The target is the HTH-type transcriptional regulator ZntR from Maritalea, or possibly one domain of it: MFIGELSKQTKLSIDTLRYYEKIGLIANVTRDRGGRRVYDESLIAWIEFVKVLKATGMPLKHMVDYAQLRQQGPQTTQDRMSILQDHFQHIQTQLAHLQTCHDLVEAKINTYAQALADGSNIPIGSCNAFTATNEEKTNEHSS

The starting minibinder has 63 residues: MTTRERAEELLRRYAPYLTPSDRADAEEFLRELFEEGFDDEVIVAALEAFLARLAKSTGSRPQ

The two are predicted to dock like this:
Amino acid sequence: MFIGELSKQTKLSIDTLRYYEKIGLIANVTRDRGGRRVYDESLIAWIEFVKVLKATGMPLKHMVDYAQLRQQGPQTTQDRMSILQDHFQHIQTQLAHLQTCHDLVEAKINTYAQALADGSNIPIGSCNAFTATNEEKTNEHSS
Amino acid sequence: MTTRERAEELLRRYAPYLTPSDRADAEEFLRELFEEGFDDEVIVAALEAFLARLAKSTGSRPQ
């Protein structure tokens, strides 16, 4: 396929795809008889994997290192696995932090839901909530 | 301005921030954009975005 179709299928801009080729994230691009770049369909799966690594915070340099090892062949499997193991530990830290954020936001939502069920609103910074289950230390008035 | 003239202005604007290799790559990319038959606005936008990435990479390495 040509770069326009690859851009559509991967949802990446043509400048991004061409830049990925320049830095070695995309390699072994063939040319047709007219010298046009022809992209193999197997690149879609590879690019979707690169997008996952980028979205989860892998530095561009490490993604390039991984891509270069992949091009060398199966003898680099252990080195490639080590790169992914390090990144996986980073992802595990992100998950733990996001779980903490999720729990805090959920607790806040439950506080508001209880206040609405009791017929009150919770103003920002208010000390008072007169709701039955949330009448602890919140000073809620309609203000 | 024509699309060619807009592209040449972009190349000139970014030239101080590019290596000779980066300039050659940007010129090849511009040729490909015309050969693929993209709309003029797509060509200009894609070239500018590519040049900006190249300049950002070079900006961390003094010329």
């Amino acid at each position: 396929m040509f770069i326009g179709e690859l851009s559509k299928q991967t949802k990446l801009s043509i400048d991004t795809l061409r830049y990925y080729e320049k830095i070695g994230l995309i390699a072994n691009v063939t040319r047709d008889r007219g010298g046009r770049r022809v992209y193999d369909e197997s690149l879609i799966a590879w690019i979707e994997f690169v997008k996952v690594l980028k979205a989860t915070g892998m530095p561009l340099k490490h993604m390039v290192d991984y891509a270069q090892l992949r091009q060398q062949g199966p003898q680099t499997t252990q080195d490639r696995m080590s790169i992914l193991q390090d990144h996986f530990q980073h992802i595990q830290t992100q998950l733990a932090h996001l779980q903490t954020c999720h729990d805090l936001v959920e607790a806040k939502i439950n506080t508001y839901a209880q206040a609405l069920a009791d017929g009150s609103n919770i103003p920002i910074g208010s000390c008072n909530a007169f709701t039955a289950t949330n009448e602890e230390k919140t000073n809620e008035h309609s203000s | 301005m024509t699309t060619r003239e807009r592209a040449e202005e972009l190349l000139r604007r970014y030239a101080p921030y590019l290596t000779p290799s980066d300039r050659a790559d940007a010129e090849e990319f511009l040729r490909e954009l015309f050969e693929e038959g993209f709309d003029d606005e797509v060509i200009v936008a894609a070239l500018e975005a590519f040049l900006a990435r190249l300049a950002k990479s070079t900006g961390s390495r003094p010329q």

The site comprises the target's helical residues I3, G4, I14, D15, T16, R18, Y19, K22 and I23, strand residues R31, R36 and R37, and loop residue F2. The binder faces it with helices 2 and 3 and the loop between them. Every structure and effect here comes from computation, with no experiment to confirm it. Each round makes replacements in the binder and is judged against the incumbent, the best design so far.

Q: Binder D22 and D25 form salt bridges with target K22, and E28 with target R18, R31 and R37. Do D22E, D25E and E28R cost us binding?

A: Yes, predicted binding falls sharply, and no reliable complex emerges. E28R probably brings a positive charge against the arginines, though the other replacements may contribute.

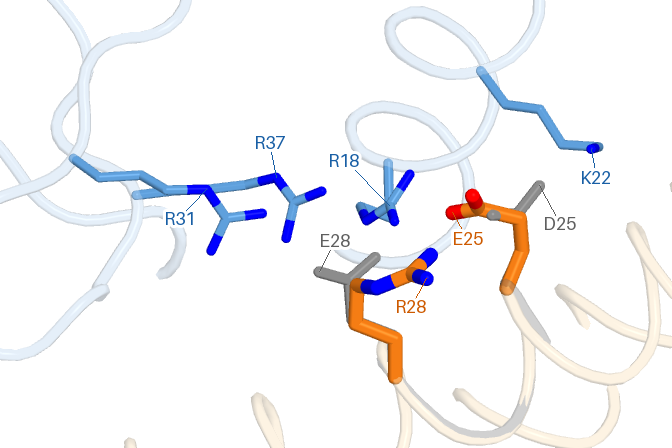
E28R and D25E are overlaid on the incumbent's pose near target R18, K22, R31 and R37, with old side chains gray, new ones orange and target residues blue. Throughout, dashed lines are the polar contacts of just the one model drawn; the discussion ignores those that don't recur across predictions.

Q: Binder S21 has no steady contact, E36 pairs with target R36, and L54 rests against target K22. Would S21T, E36V and L54V be a step backward?

A: No, the prediction is more like standing still, so the incumbent stays. T21 grazes target K22, V36 grazes target I3, V54 meets target Y19 and K22, and binder F50 also reaches K22. These contacts may offset the lost salt bridge.

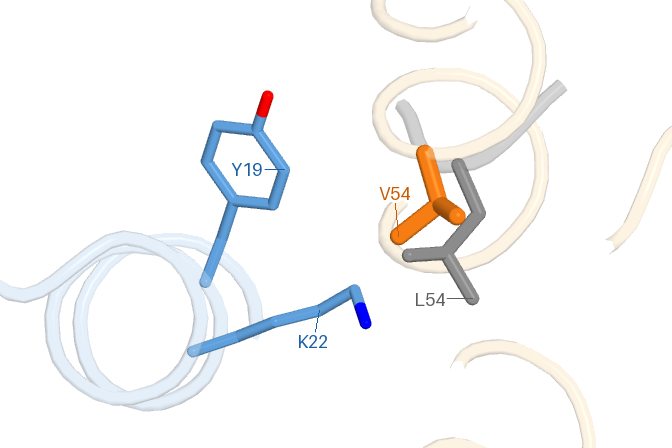
L54V is shown with target Y19 and K22.

Q: Binder L33 leans on target I14, and F50 on target R18 and Y19. What is the expected effect of L33Q and F50L?

A: They are expected to diminish binding greatly, leaving the pose uncertain. A polar group beside I14 and the loss of an aromatic face are both plausible causes.

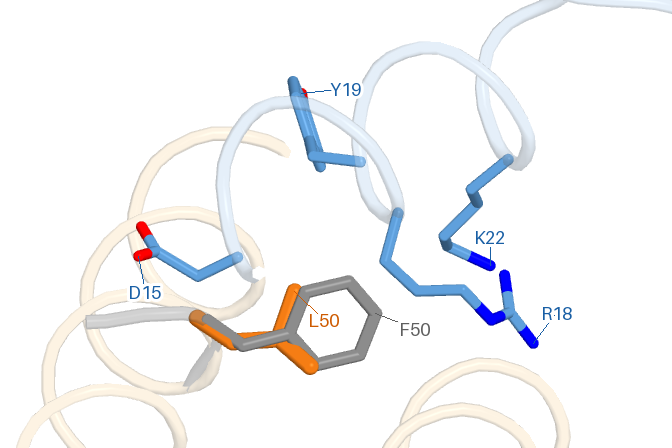
F50L is overlaid on the incumbent's pose near target R18 and Y19.

Q: Binder E36 pairs with target R36, while R53 hydrogen-bonds to target T16 and lies against T16 and Y19. Do E36D and R53Y cost us anything?

A: Yes, modelled binding drops steeply, with no dependable placement. Aspartate has less reach, and a rigid ring may fit poorly where arginine could bend.

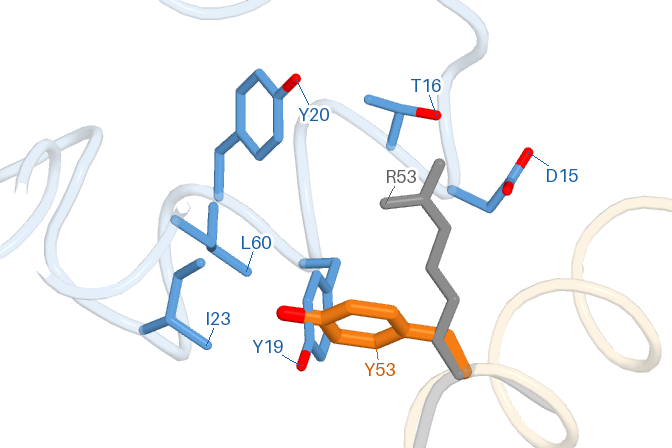
R53Y is overlaid on the incumbent's pose near target D15, T16, Y19 and Y20.

Q: Binder L33 touches target I14, and loop residue G59 has no steady partner. Would L33V and G59P set us back?

A: Yes, predicted binding worsens. V33 still touches I14 and P59 remains unengaged, so the contacts leave this unexplained.

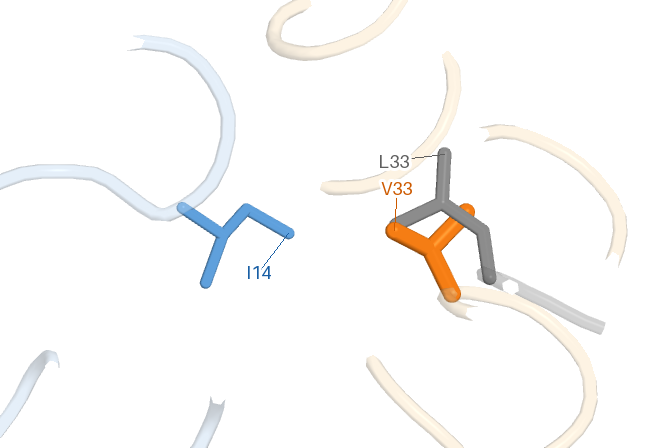
L33V is shown with target I14.

Q: Binder T19 has no steady contact, F38 covers target I3, G4 and I14, and R53 meets target T16 and Y19. What should we expect of T19S, F38E and R53Y?

A: Much weaker predicted binding, without a trustworthy pose. F38E puts charge on a nonpolar patch, which probably hurts, but R53Y is again a suspect.

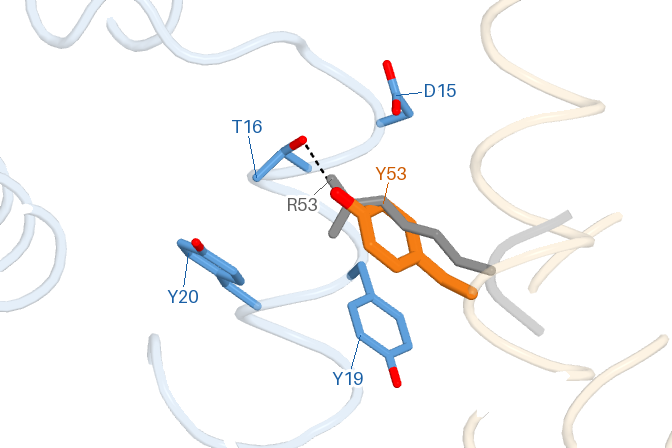
R53Y is shown with target D15, T16, Y19 and Y20.

Q: Binder E36 pairs with target R36, V42 brushes target I14, and R53 meets target T16 and Y19. Is there a price for E36D, V42D and R53Y?

A: Yes, a heavy predicted loss, and the binder finds no settled position. E36D and R53Y already fared badly together, so we learn little about V42D.

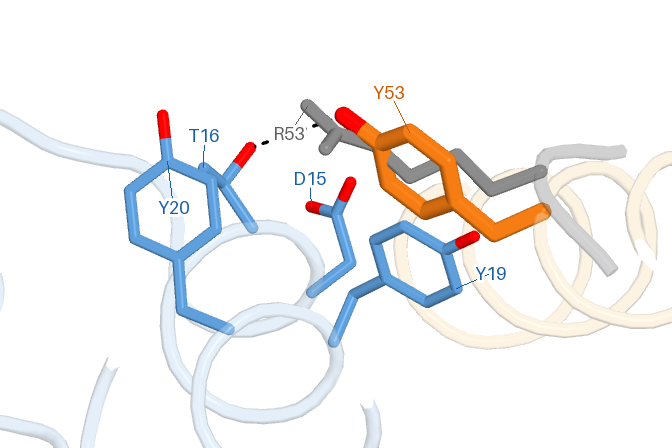
R53Y appears beside target D15, T16, Y19 and Y20.

Q: Binder D22 pairs with target K22, and R53 hydrogen-bonds to target T16. Would D22Y and R53Y be a step backward?

A: Yes, a long one in the prediction, with the pose unresolved. Tyrosine at 53 keeps accompanying large losses, yet never alone, and added bulk at 22 could also matter.

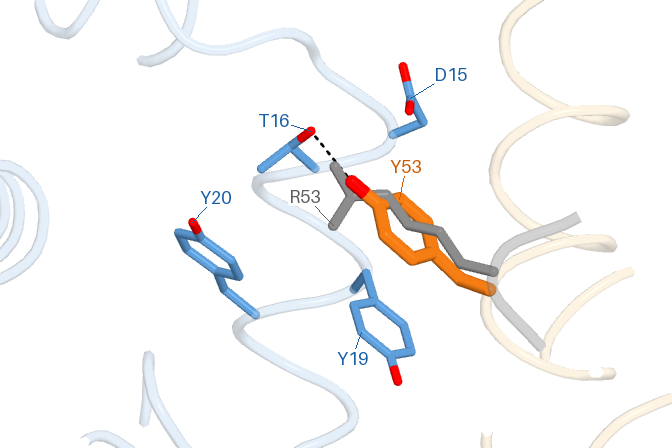
Target D15, T16, Y19 and Y20 are drawn with R53Y.

Q: Binder A49 sits against target D15, R53 meets target T16 and Y19, and R61 has no steady partner. In brief, what do we expect from A49G, R53M and R61P?

A: They are expected to enhance binding, and all three enter the incumbent. M53 gives up the hydrogen bond but lies across target D15, T16 and Y19. G49 only grazes D15, and P61 stays unengaged. A flexible, nonpolar chain may suit this surface, though the credit is shared.

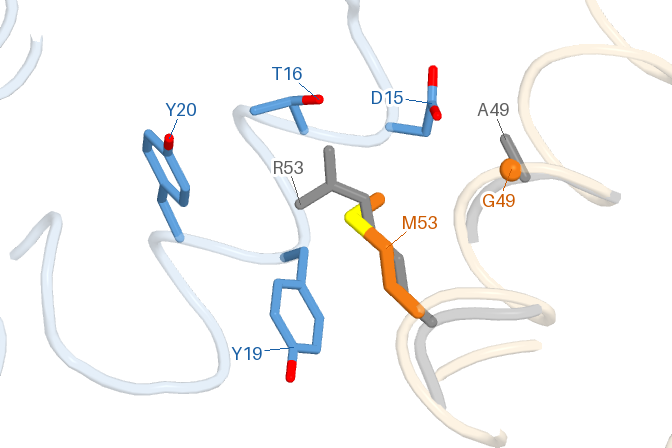
R53M and A49G are shown with target D15, T16, Y19 and Y20.

Q: Binder L33 touches target I14, and E36 now touches target I3 as well as pairing with R36. Do L33I and E36K cost us binding?

A: Yes, predicted binding falls far, and no convincing complex forms. Lysine probably repels target R36, while isoleucine, branched near the backbone like valine, may suit helix 2 less well.

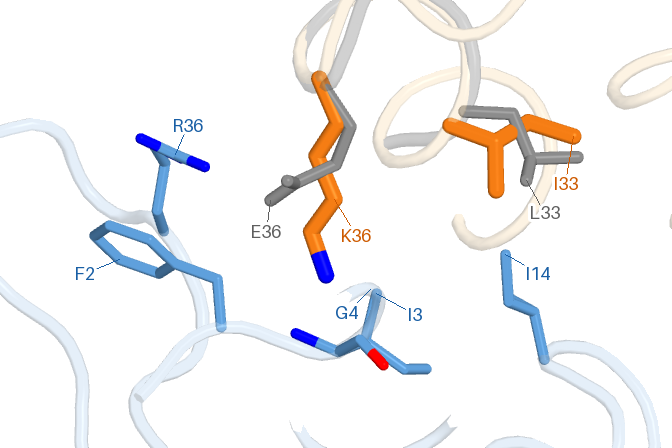
E36K and L33I are overlaid on the incumbent's pose near target I3, I14 and R36.

Q: Binder A52 and S57, in helix 3, have no steady target contacts. Would A52R and S57E take us backward?

A: No, this is a predicted step forward, and both are kept. E57 rests against target Y19 and hydrogen-bonds to it, while R52 finds no steady partner. Glutamate's longer reach is the likely explanation, though it was not tested alone.

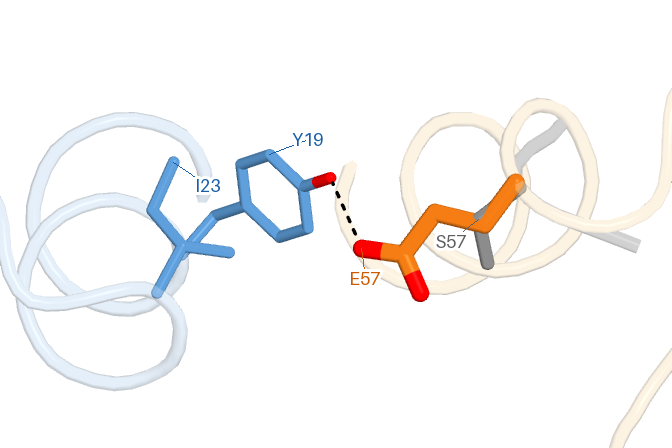
S57E is shown with target Y19 and I23.

Q: Binder F38 covers target I3, G4 and I14, A46 now brushes target D15, and E57 bonds to target Y19. What is the expected effect of F38W, A46H and E57L?

A: Binding is expected to diminish greatly. W38 loses target I3. L57 touches target Y19 and I23 without the hydrogen bond, and binder L54 leaves Y19. H46 meets target I14 and hydrogen-bonds to D15, and binder S21 bonds to target K22, but these gains apparently cannot compensate.

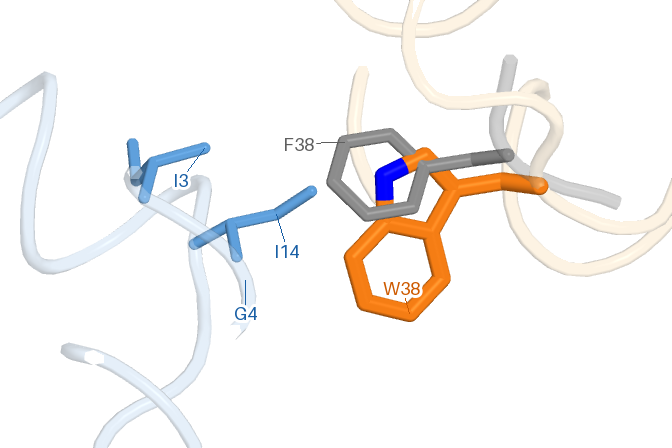
F38W is shown with target I3, G4 and I14.

Q: Binder D22 forms a salt bridge with target K22, and V42 brushes target I14. Do D22N and V42T cost us anything?

A: No, they gain predicted binding and join the incumbent. N22 hydrogen-bonds to K22, and T42 still brushes I14. A full charge seems unnecessary at 22, but the contacts do not explain the gain.

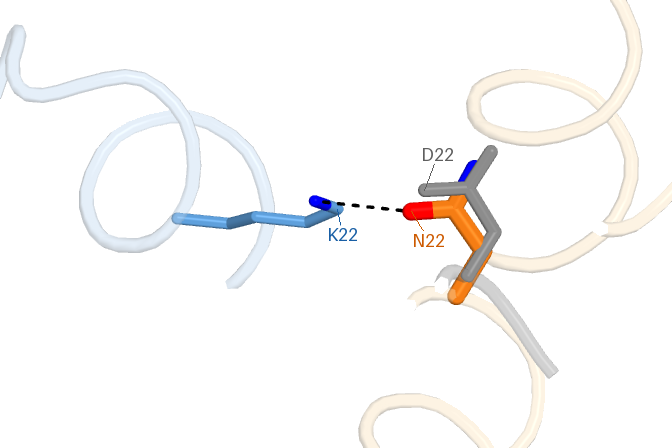
D22N is shown with target K22.

Q: Binder N22 bonds to target K22, and A46 lies just within reach of target D15. Would N22R and A46K be a step backward?

A: Yes, modelled binding worsens severely, with no credible pose. Arginine may repel target K22, and lysine may be too large at 46 despite the nearby acid.

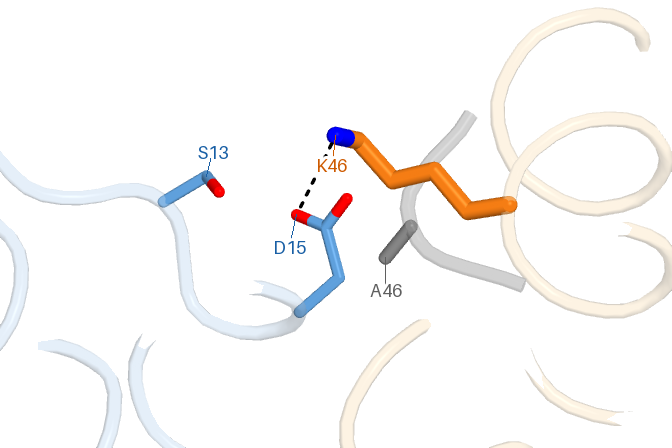
A46K is shown with target S13 and D15.

Q: Binder E36 meets target I3 and R36, F38 covers target I3, G4 and I14, and M53 spans target D15, T16 and Y19. What should we expect of E36D, F38E and M53Y?

A: A large predicted decline. D36 keeps the salt bridge but loses I3, and E38 retains only I14. Y53 touches T16 and Y19 and hydrogen-bonds to T16, but leaves D15. Uncovering the nonpolar patch is one likely cause.

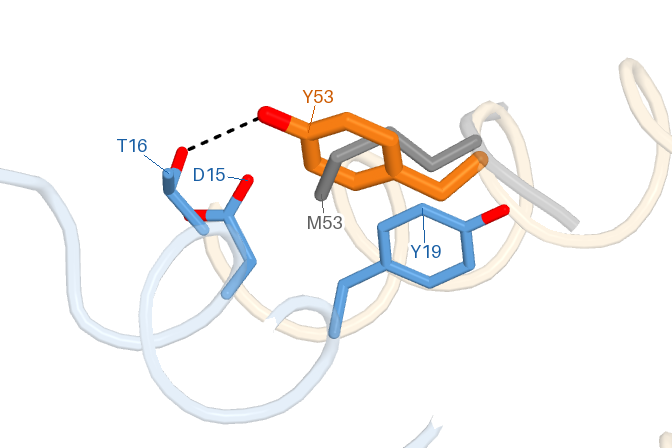
M53Y is shown with target D15, T16 and Y19.

Q: Binder E28 pairs with target R18, R31 and R37, and E32 with R18 and R37. Do E28Q and E32D cost us binding?

A: Yes, some predicted binding is lost. D32 keeps its salt bridges, whereas Q28 merely grazes R18. That points to the missing charge at 28, although shortening residue 32 may contribute.

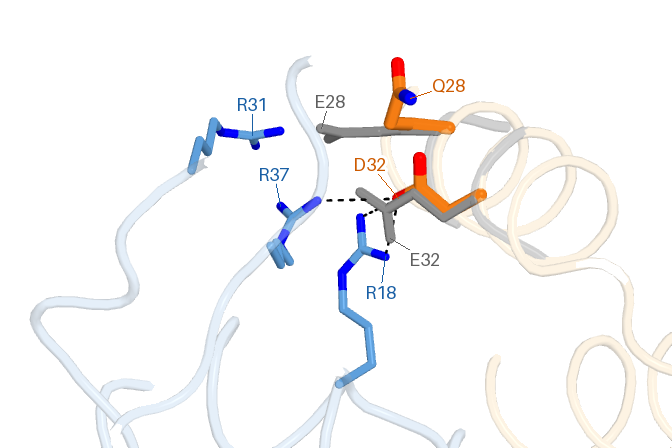
E32D and E28Q are shown with target R18, R31 and R37.

Q: Binder A46 brushes target D15, and E57 lies against and bonds to target Y19. Would A46G and E57K set us back?

A: Yes, a long way in the prediction. G46 still brushes D15 and binder L33 regains contact with target I14, but K57 has no steady partner. Losing the Y19 bond probably hurts, and glycine may loosen helix 3.

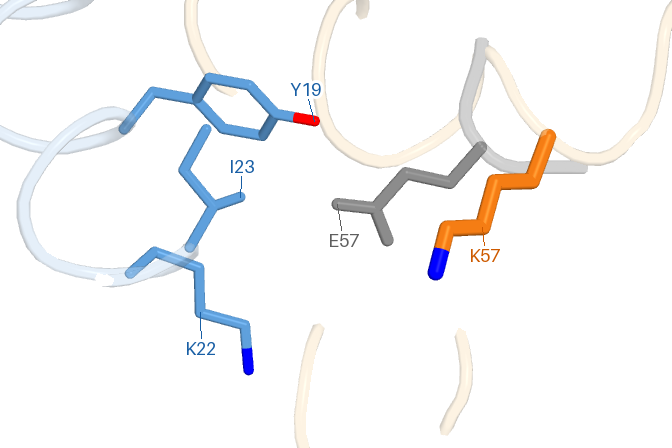
E57K is shown with target Y19, K22 and I23.

Q: Binder E32 pairs with target R18 and R37, E36 meets target I3 and R36, and L54 touches target Y19 and K22. What is the expected effect of E32V, E36Q and L54S?

A: They are expected to diminish binding greatly, and the pose becomes unreliable. Removing acids and a nonpolar contact together is probably too much, even though valine was tolerated at 36 and 54 earlier.

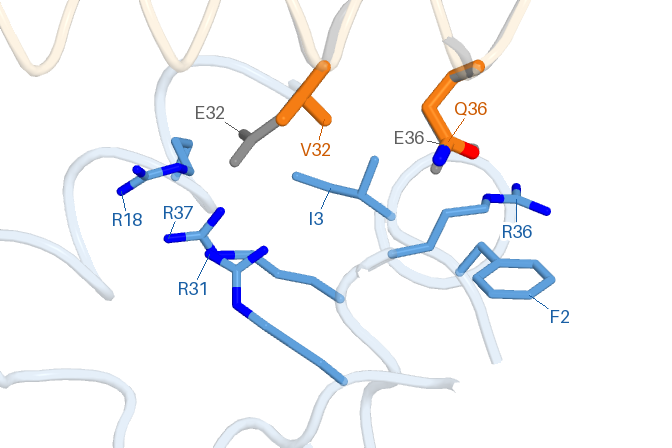
E36Q and E32V are overlaid on the incumbent's pose near target I3, R18, R36 and R37.

The best design carries D22N, V42T, A49G, A52R, R53M, S57E and R61P. It is predicted to bind far better than the start, with a confidently modelled interface: MTTRERAEELLRRYAPYLTPSNRADAEEFLRELFEEGFDDETIVAALEGFLRMLAKETGSPPQ

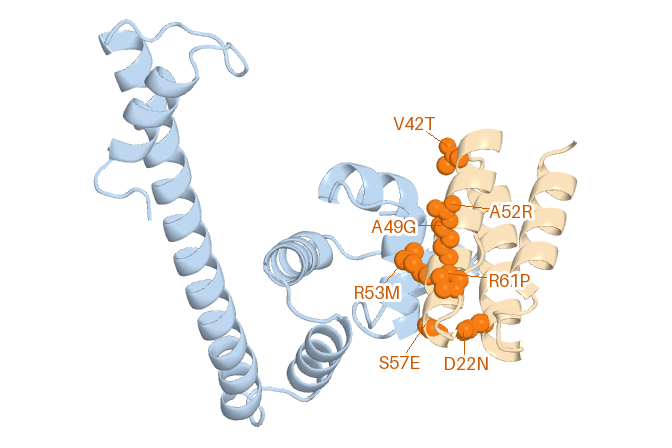
The final complex shows the target in pale blue, the binder in pale orange, and side chains that differ from the start as orange spheres.

What does this target want? Since replacements came in groups, each preference is an inference. The predictions favor glutamates at binder 28 and 32 facing the target's R18, R31 and R37 cluster. Around target K22, they favor aspartate at 25 and a small polar residue, such as asparagine, at 22. Glutamate at 36 reaches both target I3 and R36, though its salt bridge appears negotiable.

For nonpolar contact, the predictions favor retaining binder F29 against target I14, D15 and R18, and F38 over target I3, G4 and I14. Around target Y19, they favor phenylalanine at 50, flexible methionine at 53, leucine or valine at 54, and a hydrogen-bonding glutamate at 57. They disfavor positive charge at binder 22, 28, 36 or 57, tyrosine at 53, and the replacements tried for L33, F38 and A46.